Designing an antibody Fv against a DUF2442 domain-containing protein

The target is a DUF2442 domain-containing protein from Alphaproteobacteria, possibly a single domain of it. Its site combines hydrophobic strand and helix surfaces with several acidic residues.

Target sequence: MASANISEVRITAAHDGEAELLVTLTFANGGRSLVTLDEFAARTLLASTNASTSEQLIGVSWDQVRDALIASSNRFTEHTA

Starting antibody Fv: VH: QVQLVQSGAEVKKPGSSVKVSCKASGGTLSRDYIHWVRQAPGQGLEWIGRIDLSDGTTNYNQKFKGRATITADKSTSTAYMELSSLRSEDTAVYYCARSRYQRRGLLEYWGQGTLVTVSS VL: QIQLTQSPSSLSASVGDRVTITCSASSSSLYFYWYQQKPGKAPKAWIYYADVLLSGVPSRFSGSGSGTDYTLTISSLQPEDFATYYCQQYKDGLVTFGGGTKVEIK

Co-folded model of the target and the binder:
């Protein structure tokens, strides 16, 4: 089973002045994917991994990244009626 | 409430074109994507392409490049898919579906489908 | 483009059976989703991020996998689970569907 872990991290500034993380996920077989985390997702990921710097995210699993993406997306519920 | 409403069924002759519309309503997202997916009778789902409603950027299944054109009218939140040089094997139900940037390509909401029949 | 091979193409099982559907990708993808489609209706999003159930999806459904190999499991098949299930991947603005698995109840 191939898994993916963060292999590169860059910080970018969003248009509105919020920070975003651009992380590279590398699979065990060498495949790569880019993932952008908005500021909320990035802060969630740092908290959940007990990381204080973006460099400390190297090696963090895709499962943890996706959980942060899920948390961020849950702020925008479309099921409210 | 999120809704996607498609134009009505079409009967077309081989060699002609069809243009299906999809009006999106509801939702609050700045980055909505409208995807087009077709399904021939008894067959699986086949992705045609998508458009970003906000800036018109498109991505296509390579199989349909040269025949499919996806456009949008931002003022009416309406996407269009035009398929040219129709053949009998293009007979299918054509769906539009909406994805949100935050959920990376998940086709969360679907239109009712538009049957396009191509027959001589 | 990433190609998805879904297996089996169809199956027939009894109420209460455990059902497993597989989906293999030609290259690794982070974003893997499942859809349920009943005859005459549009597909419904069912599972996203490989293993997260959408709202209203019964807990007897589960998903697993990463990279190239993914599964959908129904722990105890019910009559209302008669449907066709599709896997889907997303990468770099491009979507691919698997060929579908038709689940029939004996």
């Amino acid at each position: 089973m191939a898994s993916a872990n963060i292999s590169e991290v860059r910080i970018t500034a969003a248009h509105d002045g919020e920070a975003e993380l651009l992380v590279t996920l590398t699979f065990a077989n060498g495949g790569r994917s880019l993932v952008t985390l908005d500021e909320f997702a990035a802060r969630t990921l740092l908290a959940s991994t007990n990381a204080s710097t973006s460099e400390q995210l190297i090696g963090v699993s895709w499962d943890q990244v996706r959980d942060a993406l899920i948390a961020s997306s849950n702020r925008f519920t479309e099921h409210t009626a | 409430q999120v809704q996607l409403v498609q134009s009505g069924a079409e009967v077309k002759k081989p060699g002609s074109s069809v243009k299906v519309s999809c009006k999106a309503s509801g939702g609050t997202l700045s980055r909505d994507y409208i995807h087009w997916v077709r399904q021939a009778p008894g067959q699986g789902l086949e992705w045609i392409g998508r458009i970003d409603l906000s800036d018109g950027t498109t991505n296509y299944n390579q199989k349909f490049k040269g025949r499919a054109t996806i456009t949008a009218d931002k003022s009416t939140s309406t996407a269009y898919m035009e398929l040219s040089s129709l053949r009998s094997e293009d007979t299918a139900v054509y769906y539009c579906a909406r994805s949100r940037y935050q959920r990376r390509g998940l086709l969360e909401y679907w239109g009712q489908g538009t049957l396009v029949t191509v027959s001589s | 483009q990433i190609q998805l091979t879904q297996s089996p193409s169809s199956l027939s099982a009894s109420v209460g059976d455990r059902v497993t559907i597989t989906c293999s990708a030609s290259s690794s993808s982070l974003y893997f989703y499942w859809y349920q489609q009943k005859p005459g209706k549009a597909p419904k999003a069912w599972i996203y991020y490989a293993d997260v159930l959408l709202s209203g999806v019964p807990s007897r459904f589960s998903g697993s996998g990463s990279g190239t190999d993914y599964t959908l499991t129904i722990s105890s098949l019910q009559p209302e689970d008669f449907a066709t299930y599709y896997c889907q991947q997303y990468k770099d603005g491009l979507v691919t569907f698997g060929g579908g698995t038709k689940v029939e109840i004996k």

Numbering runs sequentially along each chain. All structures here are computed, so every effect on binding is a prediction rather than a measurement.

What does heavy-chain R104→T / light-chain L30→P do to the starting design? Predicted affinity is far higher, and this becomes the running best. Threonine gives up the arginine's hydrogen bond to the backbone of target T36. Proline keeps the leucine's contacts with target L25, F27 and W62 but not S33. Nearby, light-chain S28 gains target G31, and light-chain Y31 moves from target W62 to V35. Proline may stiffen the loop in a useful shape, though the two substitutions are not separated.

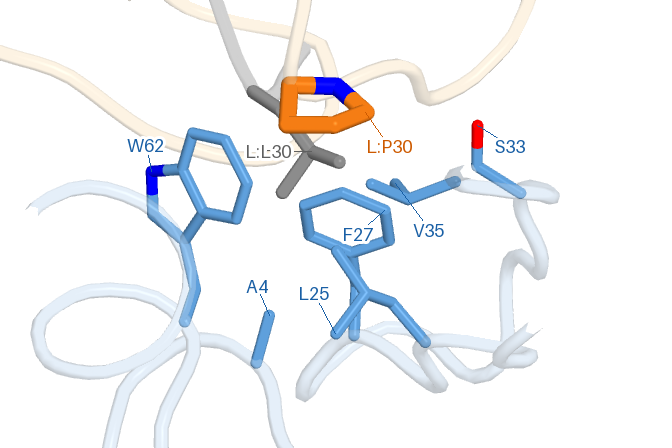
Light-chain L30→P, with the old side chain gray, the new one orange, and target residues including L25, F27 and W62 blue. Dashes in these pictures mark polar contacts in a single prediction; the text counts only contacts that most of the models share.

How does heavy-chain Q102→M / light-chain Y49→N compare with that design? Its predicted affinity is far lower. The glutamine lay against target S73 and F76, and the tyrosine covered target W62, R66, L69 and I70. The variant cannot be placed reliably, so its contacts are unknown, but asparagine is probably too small and polar to cover that helix face.

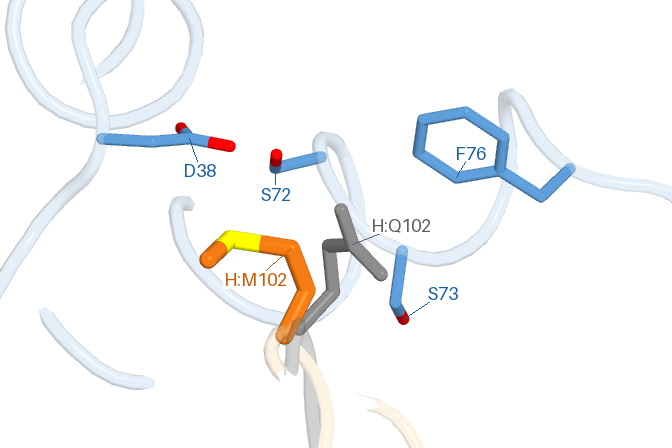
Heavy-chain Q102→M, overlaid on the earlier design's pose, near target D38, S73 and F76.

What follows from light-chain S29→D / P30→L? Predicted affinity is much lower. Position 29 only grazes target F27 and S33 with either side chain. Leucine regains target S33, but light-chain S28 and Y31 lose target G31 and V35. This fits a role for proline in positioning its neighbors, although a charge beside target F27 could also be costly.

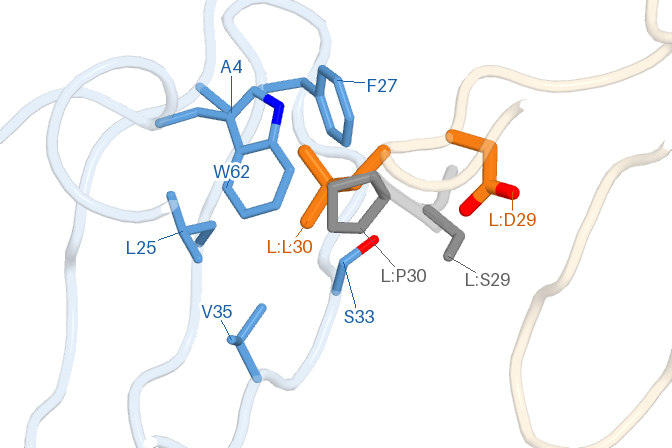
Light-chain S29→D / P30→L with target L25, F27, S33 and W62.

Where does heavy-chain S54→N / heavy-chain R103→Y / light-chain P30→L land? Far below the running best in predicted affinity. Asparagine makes fuller contact with target H15, while tyrosine reaches target I70 but loses the arginine's hydrogen bond to target S73. The light chain gains contacts at target S33, W62 and R66 and loses others at G31, V35 and I70. Its return toward the starting arrangement may outweigh the additions.

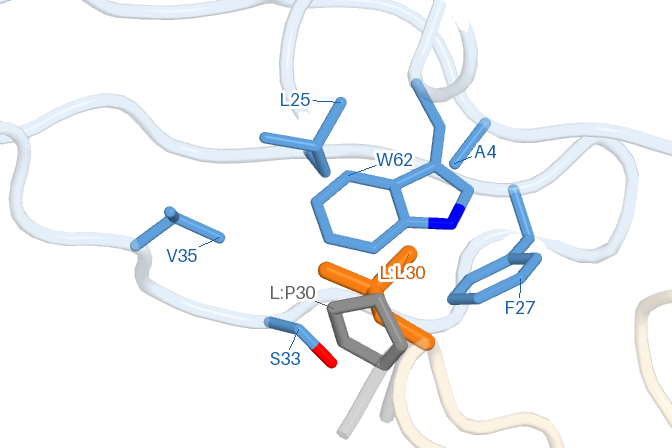
Light-chain P30→L among target L25, F27, V35 and W62.

What about heavy-chain T104→Q / light-chain Y31→L? Predicted affinity is higher, and both substitutions carry forward. Threonine had no lasting contact, whereas glutamine rests against target T36 and hydrogen-bonds to its backbone, plausibly thanks to its longer reach. Leucine keeps the tyrosine's contact with target V35. Elsewhere, heavy-chain S54 meets target H15, and heavy-chain Y109 hydrogen-bonds to target E78.

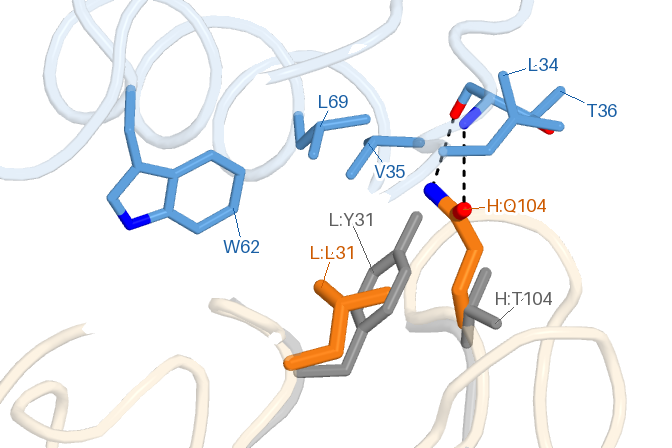
Light-chain Y31→L / heavy-chain T104→Q near target L34, V35 and T36.

Which way does heavy-chain Q104→R / light-chain P30→V move the prediction? Toward far lower affinity. Arginine still hydrogen-bonds to target T36, and valine touches the same residues as proline, so the direct contacts explain little. However, heavy-chain R103 loses its hydrogen bond to target S73, and light-chain L31 leaves target V35, suggesting that both loops sit less well.

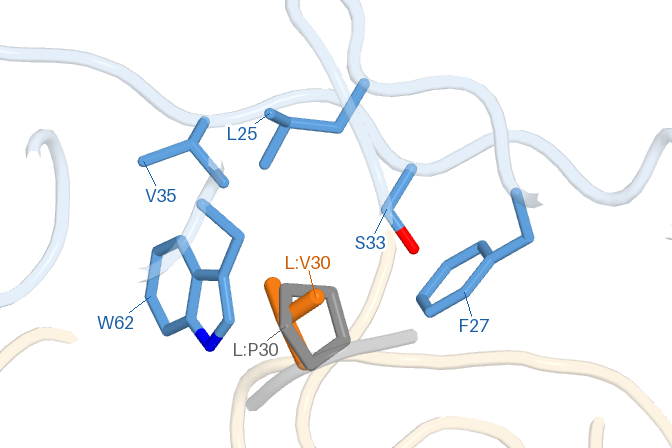
Light-chain P30→V beside target L25, F27 and W62.

What is the effect of heavy-chain S30→T / Q102→Y / G105→Y? Predicted affinity is higher, and all three join the running best. Positions 30 and 105 make no persistent target contact before or after. The ring at 102 keeps target S73 and F76 and adds D38. Heavy-chain R31 gains a salt bridge to target E18, and heavy-chain V2 meets target E78, although some interactions with target S73, T36 and V35 lapse. The ring's broader coverage is a plausible contributor, but it is not tested alone.

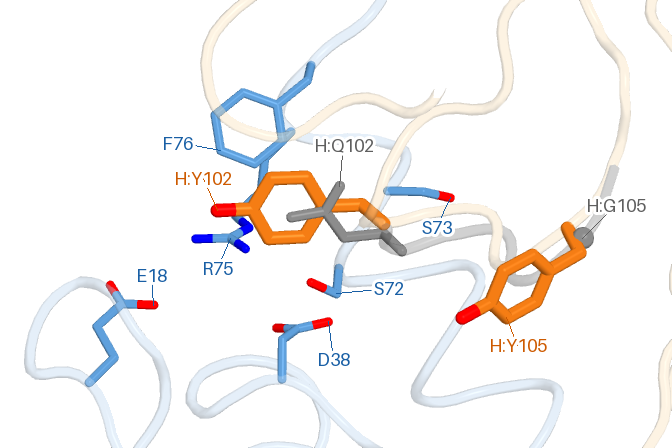
Heavy-chain Q102→Y / G105→Y with target E18, D38, S73 and F76.

How does heavy-chain Y102→Q / light-chain P30→V fare? It has lower predicted affinity. Glutamine loses target D38, and heavy-chain R31 loses its salt bridges to target D16 and E18. Valine trades target V35 for S33, to which its backbone hydrogen-bonds, while light-chain S28 leaves target G31. The new bond apparently cannot offset these losses.

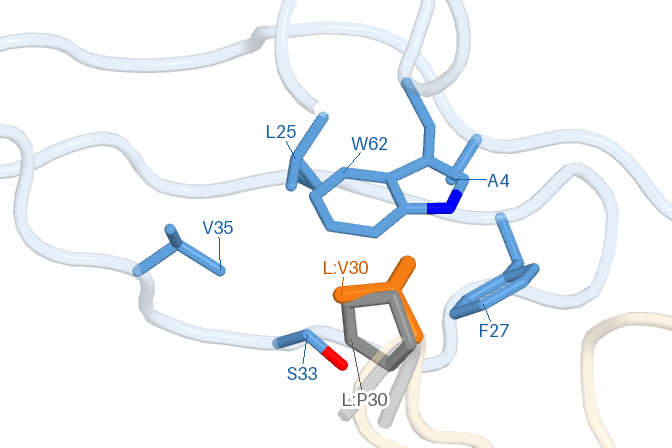
Light-chain P30→V near target F27, S33, V35 and W62.

What happens with heavy-chain R31→K / light-chain P30→K? Predicted affinity falls sharply. The heavy-chain lysine preserves the charge but not the salt bridges to target D16 and E18, perhaps because it lacks arginine's broad, forked tip. The light-chain lysine loses target L25 and V35 and brings a charge to a hydrophobic patch. The antibody also shifts, and heavy-chain R100 loses its hydrogen bond to the backbone of target F76.

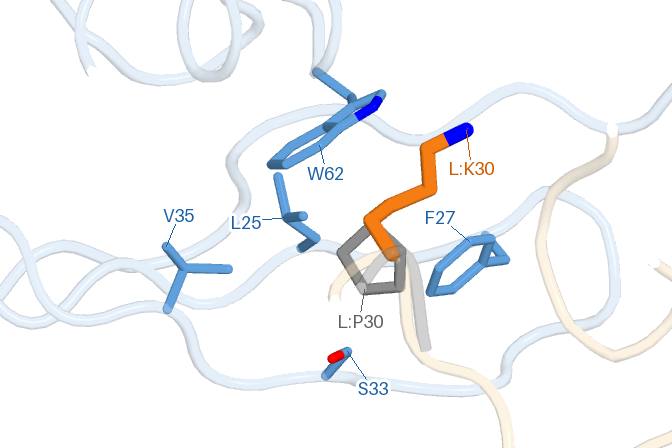
Light-chain P30→K with target L25, F27, V35 and W62.

And heavy-chain R31→N / light-chain P30→L / light-chain Y49→M? This trial gives far lower predicted affinity. Asparagine exchanges the salt bridges for a hydrogen bond to the backbone of target H15. Leucine swaps target V35 for S33, and methionine stays on the helix but misses target W62. The antibody moves and gathers contacts around target H15, which seem a poor replacement for the charge pairing and aromatic packing.

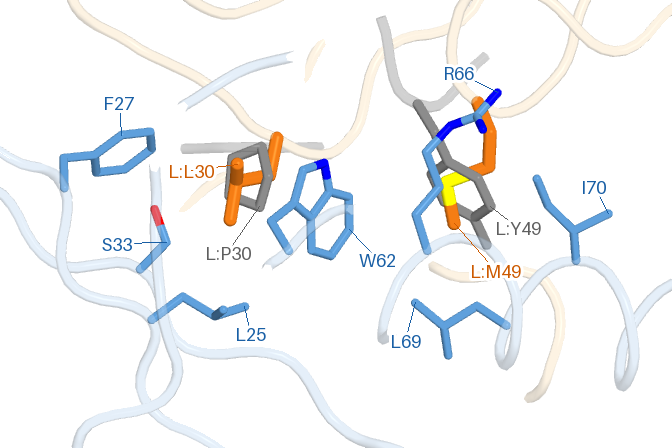
Light-chain P30→L / Y49→M with target F27, W62, R66 and I70.

What comes of heavy-chain Y102→A / light-chain Y49→R? Predicted affinity is much lower. No dependable pose emerges, so only the old contacts offer clues. Alanine is probably too short to span target D38, S73 and F76, and arginine would put a positive charge near target R66 on an otherwise hydrophobic helix face.

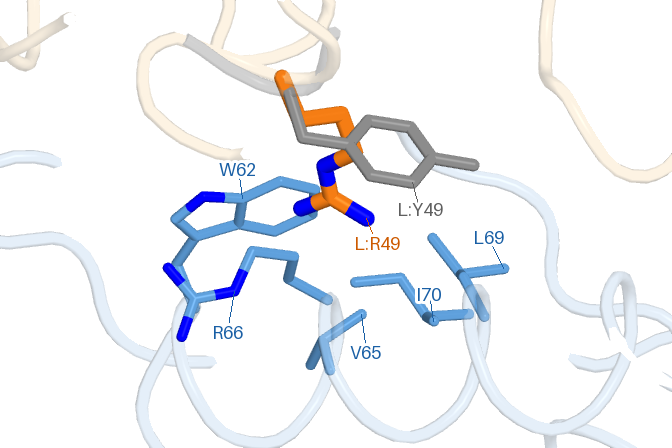
Light-chain Y49→R, overlaid on the earlier design's pose, near target W62, R66, L69 and I70.

How does heavy-chain T28→Y / light-chain P30→L compare with the running best? Predicted affinity comes out lower. Neither residue at heavy-chain 28 holds a target contact. Leucine again trades target V35 for S33, while light-chain S28 loses target G31 and light-chain L31 takes over target W62 from light-chain Y49. With the other substitution off the interface, losing proline is the likelier cause.

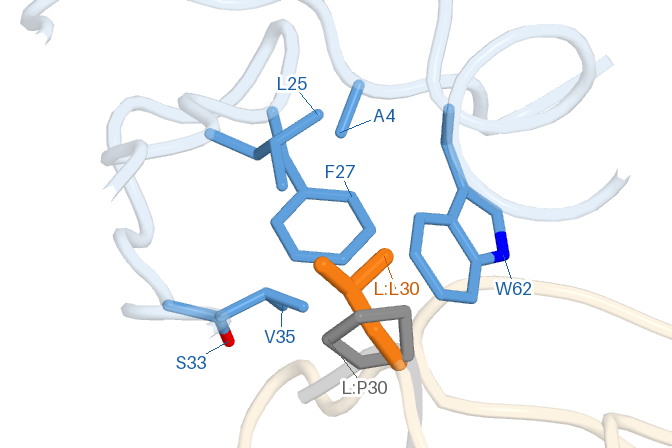
Light-chain P30→L beside target F27, S33, V35 and W62.

What does heavy-chain Y102→I / light-chain S28→Y yield? A design with lower predicted affinity. The local contacts do not explain it: isoleucine keeps the old partners and adds target S72, and the new tyrosine retains target F27, G31 and the hydrogen bond to N29. The cost may be indirect, since heavy-chain R31 exchanges its salt bridges with target D16 and E18 for pairing with E20, and heavy-chain V2 leaves target E78.

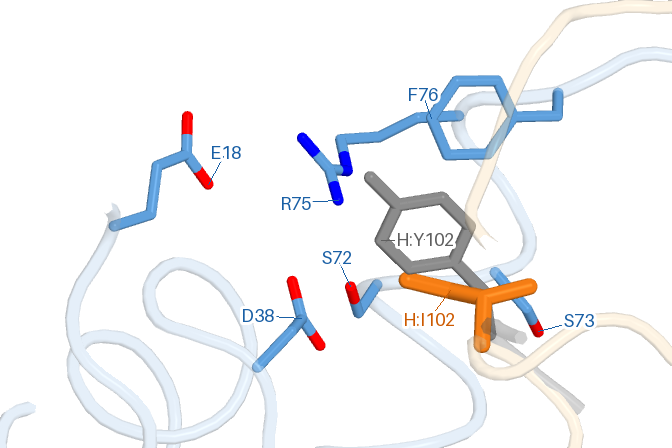
Heavy-chain Y102→I with target D38, S72, S73 and F76.

Where does heavy-chain R31→G / heavy-chain Y102→H / light-chain P30→L leave predicted affinity? Lower than that of the running best. Glycine removes the salt bridges, histidine hydrogen-bonds to target D38 but loses S73, and leucine gives up target V35. The antibody repositions, gaining contacts at target H15 while heavy-chain Y101 loses its hydrogen bond to target E20. Again, contact with target H15 appears not to compensate.

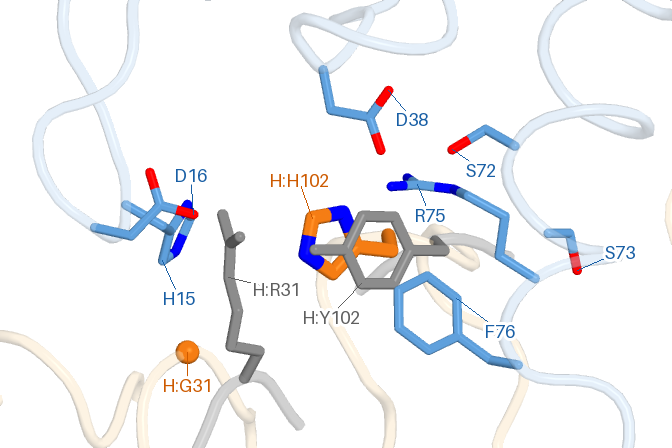
Heavy-chain R31→G / Y102→H near target H15, D16, D38 and F76.

What results from heavy-chain Y101→K / light-chain P30→L? Predicted affinity is far lower. The tyrosine lay against target E20 and D38 and hydrogen-bonded to the former. Lysine, despite its complementary charge, pairs with neither and only brushes target H15. Leucine loses target V35, heavy-chain Y102 loses target D38, and heavy-chain R100 no longer hydrogen-bonds to target F76. The lost ring may have helped seat the heavy-chain loop.

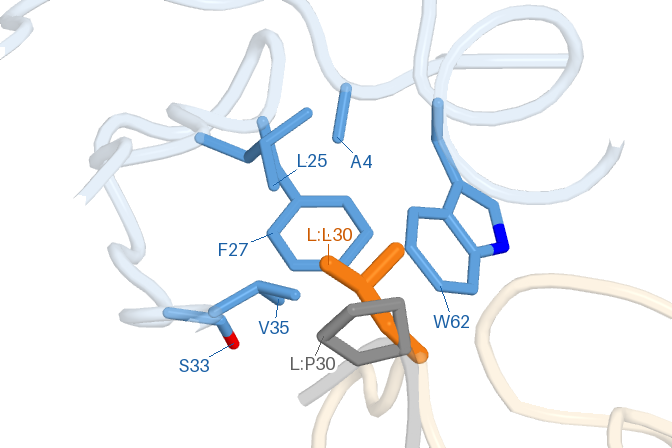
Light-chain P30→L among target L25, F27, S33 and V35.

The best design overall comes from the seventh trial, with far higher predicted affinity than the start and a confidently modeled interface. It carries heavy-chain S30→T / Q102→Y / R104→Q / G105→Y and light-chain L30→P / Y31→L.

Final sequence: VH: QVQLVQSGAEVKKPGSSVKVSCKASGGTLTRDYIHWVRQAPGQGLEWIGRIDLSDGTTNYNQKFKGRATITADKSTSTAYMELSSLRSEDTAVYYCARSRYYRQYLLEYWGQGTLVTVSS VL: QIQLTQSPSSLSASVGDRVTITCSASSSSPLFYWYQQKPGKAPKAWIYYADVLLSGVPSRFSGSGSGTDYTLTISSLQPEDFATYYCQQYKDGLVTFGGGTKVEIK

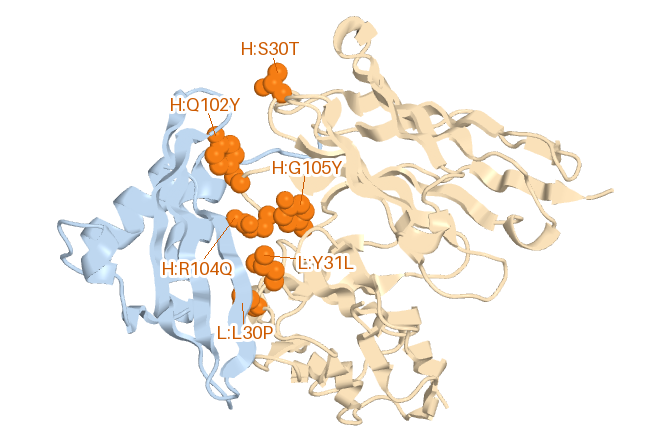
The whole final complex, with the target pale blue, the antibody pale orange, and side chains that differ from the start as orange spheres.

On the light chain, the predictions favor proline at 30 against target L25, F27, V35 and W62. Every variant replacing it with leucine, valine or lysine has lower predicted affinity, though always alongside other substitutions. They also favor keeping tyrosine at light-chain 49 across target W62, R66, L69 and I70. Light-chain D51 pairs with target R66, and the small, polar light-chain S28 hydrogen-bonds to target N29.

On the heavy chain, the favored pattern is arginine at 31 for target D16 and E18, tyrosine at 101 for target E20 and D38, tyrosine at 102 for target D38, S73 and F76, and glutamine at 104 for the backbone of target T36. Heavy-chain R100 and Y109 add hydrogen bonds at target F76 and E78. The predictions argue against removing these interface rings, placing charges on the hydrophobic patches, or assuming that any positive side chain will suit the acidic residues. An added contact is a poor guide when neighboring residues lose theirs.